A binder for the DUF1934 domain-containing protein from Paenibacillus faces a surface of mixed chemistry. The site consists of β-strands and adjoining loops, where aromatic and aliphatic side chains lie among hydroxyl groups and charges. Covering the nonpolar groups is favorable, but polar groups that lose their water need new partners.

The target sequence is MTESNEVHLTLHSDQNGESVTTHFNGQAFQKGSSIYIRYTETPESTQQEVRTTVRISKDEIKIMRHGGVEAEQSFRQGEQLTGFYRSPFTRFGLITHTSLIHNELNGYMGKITWEYDLYVHEQLNGTFKVSLDIQAAQSPTSDRPKA

The starting design, a helical minibinder of 94 residues, is SYSPDMRRRLRYHLDNAEKAVKIIGQAGGEDAEAVERAFRKVRRRAERGDDPEEVARDVDAAVKAAKKFLPGPYRDQGFEAIAELLMVKITLLE

Co-folded model of the target and the binder:
């Protein structure tokens, strides 16, 4: 029986110097030799929940999304892998060519960074550097001491 | 010079792209306005039956504008817009 822990997730995504940082509360657990991170987002635009699972194994990062969209992307250093994206109106294959995975996790805490090229309909559509920072969830009432 | 089948396929992908572009427009700001403007130009020219190679270049500009939304909270709409716009380009150049 794998026990899950509440975590705070910081996702940083960079494309050619344009970067975005997003924060999630989620859960992390270990199952076998793999680490699983789960979080949920509800895009204001669709009002439909999307549940994301990130599986991190020795040689692979896999991102699986379910709910408002269905999607799968896999990353292995030096490899070109096929995934997919599916929404109510749009479906297409994705190809990711991953140049680097740098894993600095201790258990399921710490930081993992990867870099990849994204192809859609055989056309390069971006080069990304992504980092995921996983830390224990913090209590809001204990952030600062009172005077 | 656009066949009826081509016009039907273009409309399908333009309609799908428009759904994503409208949501991107809700982000506001210069980048979102650029996507909307570039998309409207593609749609107008495609509906008019303009030279396919010229409209394909306008598609490339719309795709470039949409790529700015891939690393953020509108990434799904960025993906959808790009995927459908690339199908518009493929359809134009067959």
């Amino acid at each position: 029986m794998t026990e899950s822990n509440e975590v705070h997730l910081t996702l940083h995504s960079d494309q050619n110097g344009e970067s975005v940082t997003t924060h999630f509360n989620g859960q992390a657990f270990q199952k076998g030799s793999s680490i699983y991170i789960r979080y949920t987002e509800t895009p204001e635009s669709t009002q439909q929940e999307v549940r994301t699972t990130v599986r991190i194994s020795k040689d692979e990062i896999k991102i699986m999304r379910h709910g408002g969209v269905e999607a799968e992307q896999s990353f292995r250093q030096g490899e070109q892998l096929t995934g997919f994206y599916r929404s109510p109106f749009t479906r297409f294959g994705l190809i990711t060519h991953t140049s680097l995975i740098h894993n600095e996790l201790n258990g399921y805490m710490g930081k993992i960074t990867w870099e990849y090229d994204l192809y859609v309909h055989e056309q390069l559509n971006g080069t990304f550097k992504v980092s995921l920072d996983i830390q224990a969830a913090q209590s809001p009432t204990s952030d600062r001491p009172k005077a | 010079s656009y066949s009826p089948d081509m016009r039907r396929r273009l409309r399908y992908h333009l309609d799908n792209a428009e759904k994503a572009v409208k949501i991107i427009g809700q982000a506001g700001g210069e980048d979102a306005e650029a996507v909307e403007r570039a998309f409207r130009k593609v749609r107008r020219r495609a509906e008019r039956g303009d030279d396919p190679e010229e409209v394909a270049r306008d598609v490339d500009a719309a795709v470039k504008a949409a790529k700015k939304f891939l690393p953020g909270p509108y990434r799904d709409q960025g993906f959808e817009a790009i995927a459908e716009l690339l199908m518009v380009k493929i359809t134009l150049l067959e």

Every structure and binding outcome described here is predicted by computation, not measured. Each mutant is made from, and compared with, the best design so far, called the baseline.

Changing binder Ala83 to Glu is predicted to be very harmful. Ala83, in helix 4, rests against target Phe92 and makes a backbone hydrogen bond to target His121. The mutant cannot be placed reliably on the target, probably because a longer, charged side chain does not fit where a methyl group meets an aromatic ring. Ala83 stays.

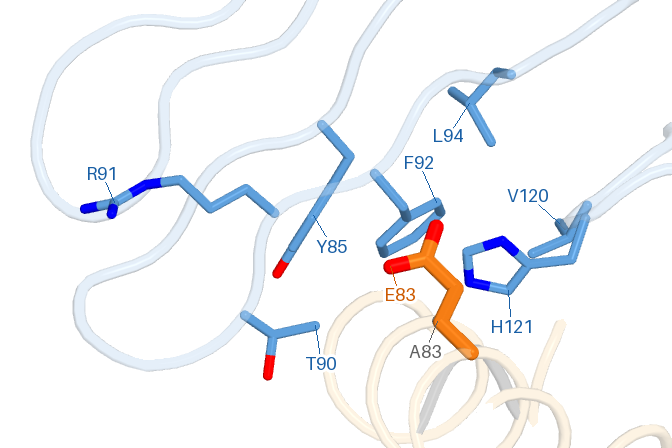
Binder Ala83 to Glu, overlaid on the earlier design's pose near target Phe92, Val120 and His121, with the old side chain gray, the new one orange and target residues blue. The close-ups each come from a single predicted structure, whose polar contacts are dashed; the text counts only contacts that most of the models share.

The mutant combining binder Arg75 to Tyr with Ala83 to Lys ranks far worse. In the baseline, Arg75 of helix 4 forms a salt bridge with target Glu41 while lying near the like charge of target Arg65. No dependable model of the mutant complex emerges. Losing the salt bridge and crowding position 83 are both plausible causes, and this pair cannot separate them. Neither change is kept.

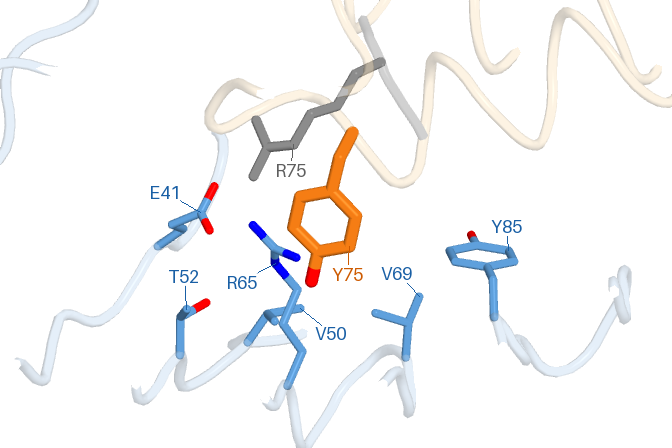
Binder Arg75 to Tyr, with target Glu41, Arg65 and Tyr85.

With binder Asp76 to Leu, the design is expected to be a much weaker binder. Asp76, also in helix 4, pairs with the charge of target Arg65 and lies against target Val69 and Tyr85. Leucine retains only the Val69 contact. The carboxylate seems to matter because it compensates Arg65, which also has binder Arg75 nearby. The baseline keeps Asp76.

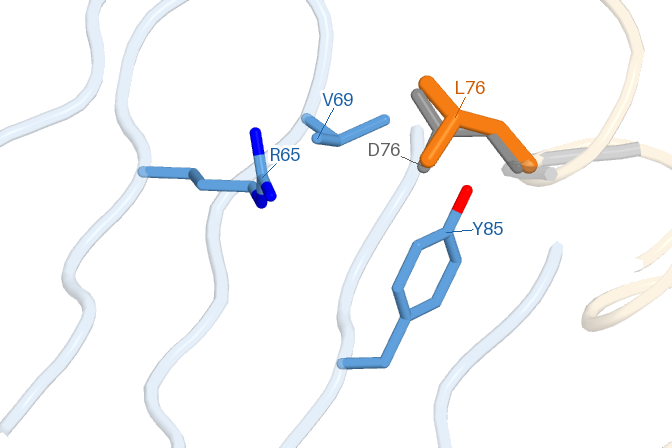
Binder Asp76 to Leu, with target Arg65, Val69 and Tyr85.

Binder Ile82 to Gln, in helix 4, ranks about level with the baseline. Isoleucine only grazes target Asn125, whereas the glutamine amide hydrogen-bonds to it. Elsewhere, binder Leu70 and Pro71 gain contacts with target Gln15 and Glu18, respectively, and binder Leu86 loses target His121. The new hydrogen bond may do little more than replace one to water, and the change is not adopted.

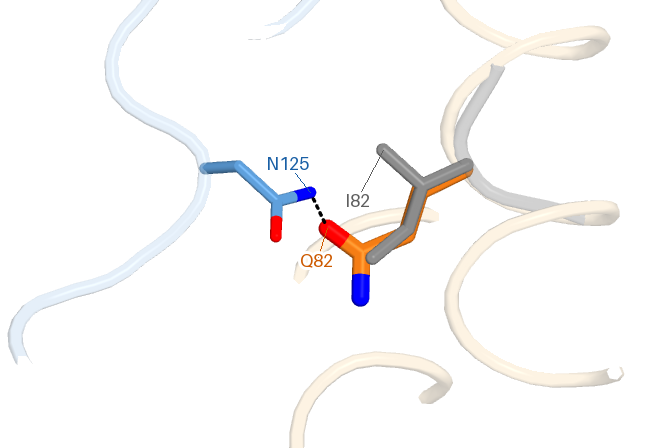
Binder Ile82 to Gln beside target Asn125.

In helix 3, binder Val63 to Met is expected to hurt. Valine is only just within reach of target Gln123 and Asn125, and methionine, though longer, finds no consistent contact with the target. The contacts do not explain the decline. Val63 is retained.

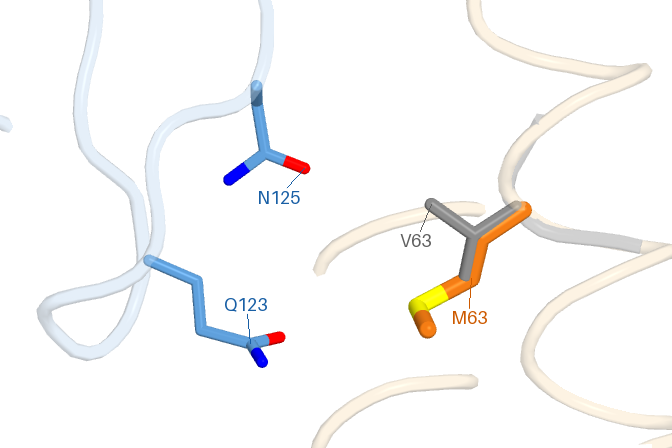
Binder Val63 to Met, with target Gln123 and Asn125.

Together, binder Arg75 to Gly and Glu80 to Tyr rank lower than the baseline. Glycine gives up the salt bridge to target Glu41 and may loosen helix 4. Glu80 hydrogen-bonds to target Tyr85 and Ser87; tyrosine instead lies along target Tyr85, Arg86 and Ser87 and bonds to the Arg86 backbone. Contacts appear elsewhere, including a hydrogen bond from binder Asp76 to target Tyr85, but binder Glu84 loses its hold on target Thr90. The original polar network seems the better match, although neither change can be blamed alone. Both are dropped.

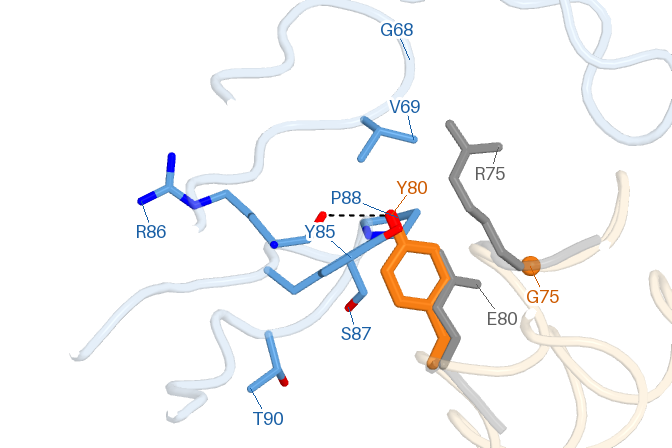
Binder Glu80 to Tyr and Arg75 to Gly, with target Tyr85, Arg86, Ser87 and Thr90.

Pairing binder Asp76 to Val with Glu80 to Asp is predicted to be severely harmful. The mutant's position on the target is uncertain, so only the old contacts offer an explanation. Valine cannot form the salt bridge to target Arg65, and aspartate, one methylene shorter than glutamate, may fall short of target Tyr85 and Ser87. Either could contribute, and the baseline stands.

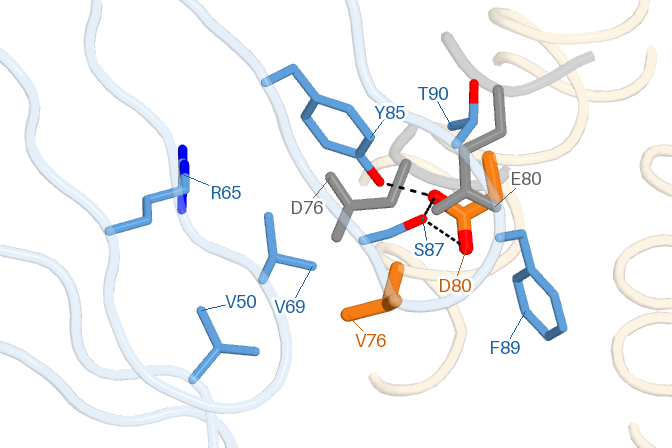
Binder Asp76 to Val and Glu80 to Asp, with target Arg65, Val69, Tyr85 and Ser87.

The mutant carrying binder Ala83 to Ile ranks far lower. Isoleucine still meets target Phe92 and also reaches Val120, but the backbone hydrogen bond to target His121 disappears, and binder Asp76 parts from target Tyr85. Acidic, basic and nonpolar replacements have now all fared badly here, albeit lysine in a double mutant. Size is the likely common cause, with alanine letting the helix approach closely, and it stays.

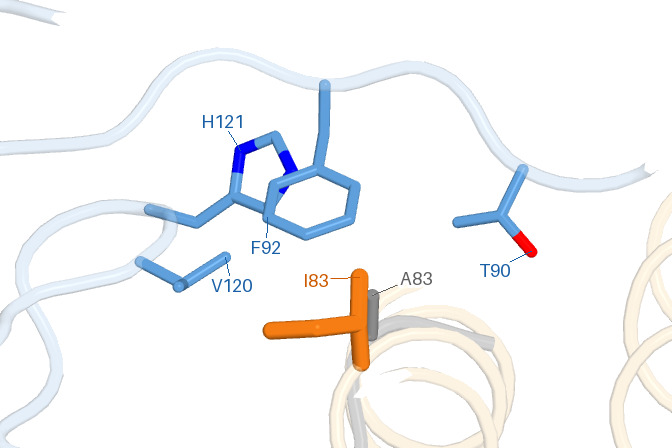
Binder Ala83 to Ile, with target Thr90, Phe92, Val120 and His121.

Binder Pro71 to Ile with Arg75 to Lys gives what is expected to be a stronger binder. Pro71, in the loop before helix 4, touches target Ser13 and Val20. Isoleucine keeps both and extends to target Gln15, Ser19 and Phe128. Lysine, like arginine, pairs with target Glu41 and remains close to Arg65. Broader packing across the strands is a reasonable explanation, but neither change is tested alone. This mutant becomes the baseline.

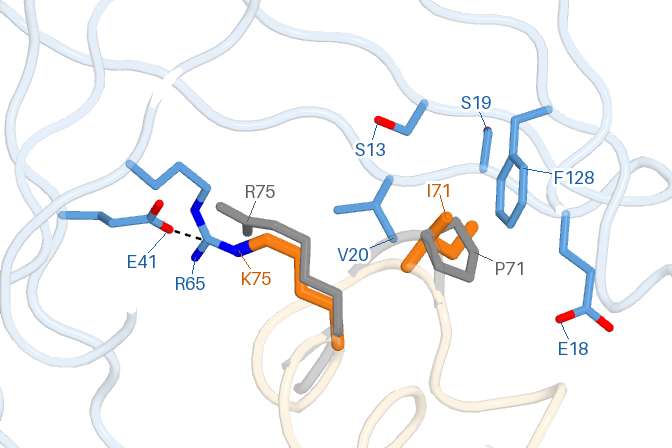
Binder Pro71 to Ile and Arg75 to Lys, with target Ser13, Val20, Glu41, Arg65 and Phe128.

Next door in the loop, binder Gly72 to Tyr ranks worse. Glycine makes only marginal contact with target Val20. Tyrosine reaches target Thr22, but binder Ile71 loses target Ser13, Ser19 and Phe128. The ring's bulk, or the loss of glycine's backbone freedom, may shift the loop at its neighbor's expense. Gly72 remains.

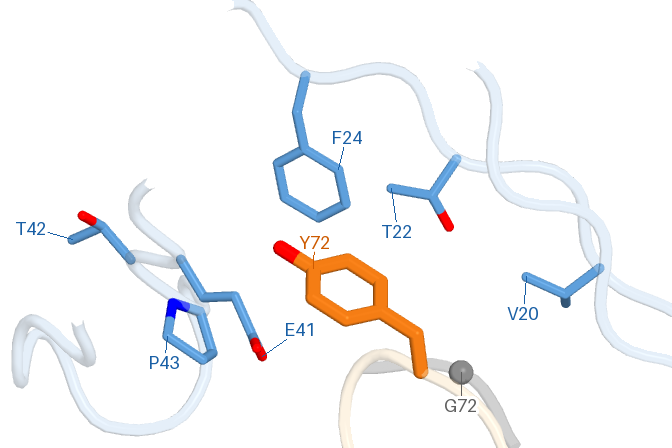
Binder Gly72 to Tyr, with target Val20, Thr22 and Phe24.

Reversing a charge in helix 1, binder Lys19 to Glu, is predicted to be harmless but brings no gain. Both side chains lean on target Phe89, which suggests that this contact uses their methylene groups and depends little on the terminal charge. The baseline is unchanged.

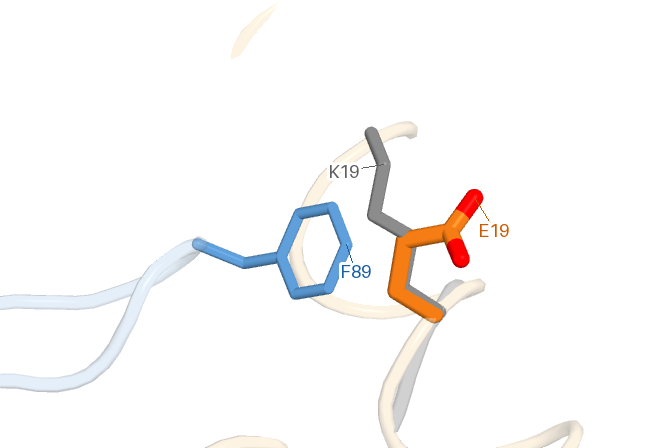
Binder Lys19 to Glu beside target Phe89.

Binder Lys19 to Met ranks about the same as the baseline. Methionine preserves the contact with target Phe89, so positive, negative and neutral side chains all appear to serve here. Lys19 is kept.

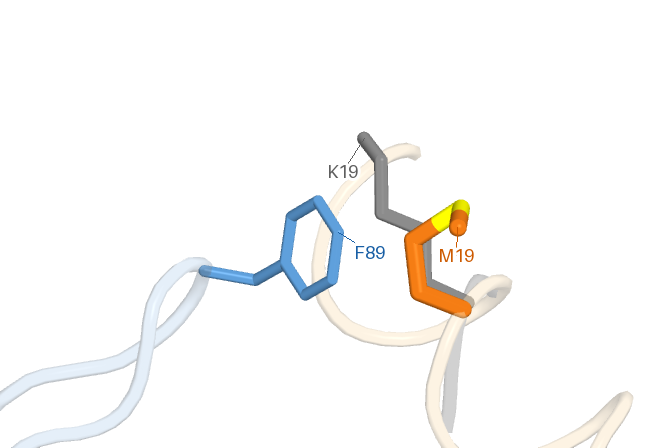
Binder Lys19 to Met beside target Phe89.

In helix 4, binder Phe79 to Leu is expected to help. Phe79 touches target Tyr85, Phe92 and Leu118 in the starting design, but only Leu118 in the current baseline. Leucine trades that contact for target Tyr85, Phe92 and Leu94. The smaller, branched side chain probably settles into this hydrophobic patch more easily than a flat, rigid ring. The change is carried into the baseline.

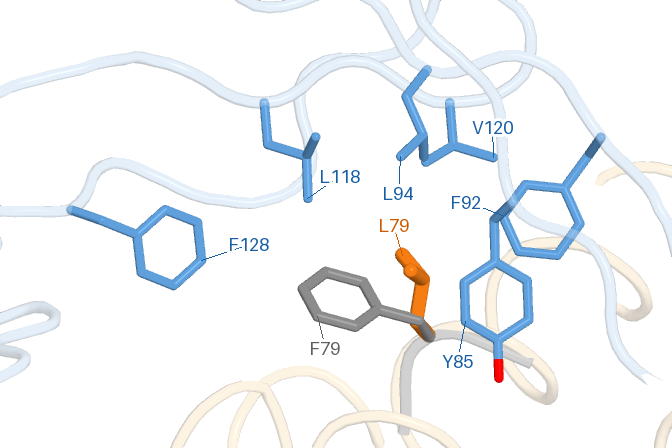
Binder Phe79 to Leu, with target Tyr85, Phe92, Leu94 and Leu118.

Binder Leu86 to Ile, further along helix 4, ranks neither appreciably higher nor lower. Leucine contacts target Val120, His121 and Gln123. Its isomer gives up Val120, and binder Ile90 loses target His121. This end of the interface apparently tolerates somewhat sparser packing. Leu86 stays.

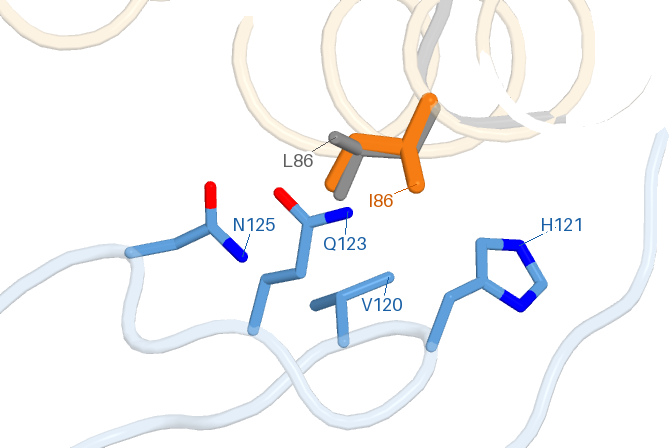
Binder Leu86 to Ile, with target Val120, His121 and Gln123.

The combination of binder Gln26 to Arg and Lys67 to Val is expected neither to help nor to hurt. Position 26, in helix 1, merely brushes target Ser45 with either side chain. At position 67, in helix 3, valine loses the contact with target Asn125 but keeps the backbone hydrogen bond to target Gln15, which may be why the change is tolerated. Neither change is taken forward.

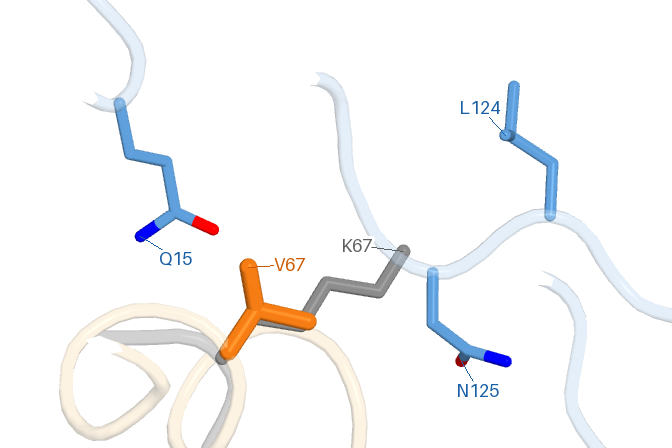
Binder Lys67 to Val, with target Gln15, Leu124 and Asn125.

Changing binder Asn16 to Leu, in helix 1, leaves the ranking essentially unchanged. Asparagine hydrogen-bonds to the backbone of target Phe89, whereas leucine packs against that residue. A polar contact seems to be exchanged for a nonpolar one of similar worth, and Asn16 is retained.

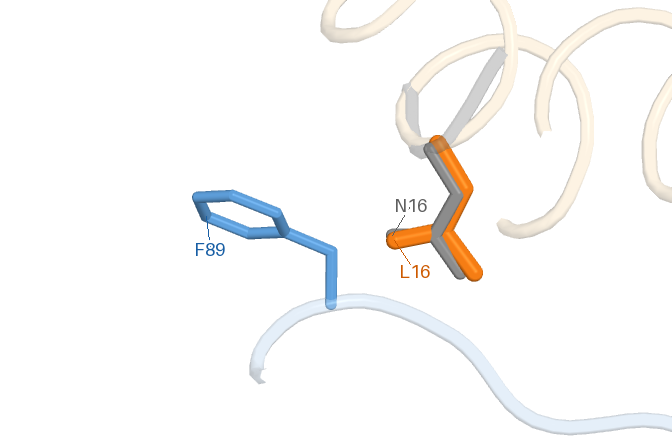
Binder Asn16 to Leu beside target Phe89.

The best design overall carries Pro71 to Ile, Arg75 to Lys and Phe79 to Leu. It ranks far better than the starting design, and its interface is predicted with confidence.

Its sequence is SYSPDMRRRLRYHLDNAEKAVKIIGQAGGEDAEAVERAFRKVRRRAERGDDPEEVARDVDAAVKAAKKFLIGPYKDQGLEAIAELLMVKITLLE

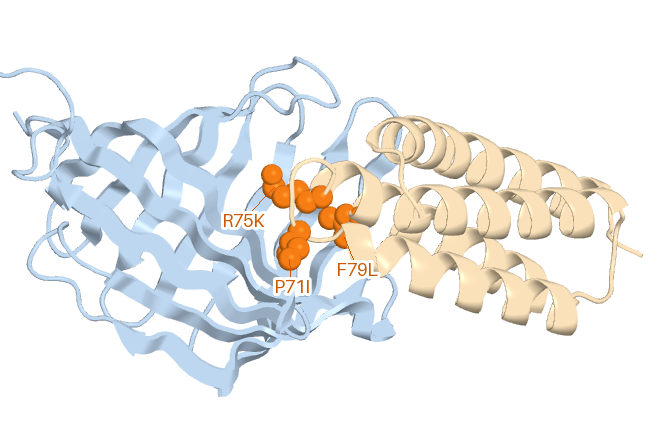
The final complex, with the target pale blue, the binder pale orange and the changed side chains Ile71, Lys75 and Leu79 as orange spheres.

The predictions favor an interface carried by binder helix 4 and the loop before it. Its nonpolar part calls for fit more than bulk: leucine at binder position 79 against target Tyr85, Phe92 and Leu94, and alanine at 83 against target Phe92. Isoleucine at binder position 71, spread across the strands, is favored in combination with lysine at 75, opposite target Glu41. The preferred polar partners are binder Asp76 for target Arg65 and, on the less direct evidence of double mutants, binder Glu80 for target Tyr85 and Ser87. Binder Glu84 also bonds to target Thr90, though it is never varied.

Binder positions 16, 19, 26, 67, 82 and 86 accept the changes tried with little predicted effect. The predictions argue against enlarging Ala83, making Asp76 nonpolar, putting a bulky ring in place of Gly72, or introducing methionine at 63. They also suggest caution with any new contact that displaces existing packing or hydrogen bonds.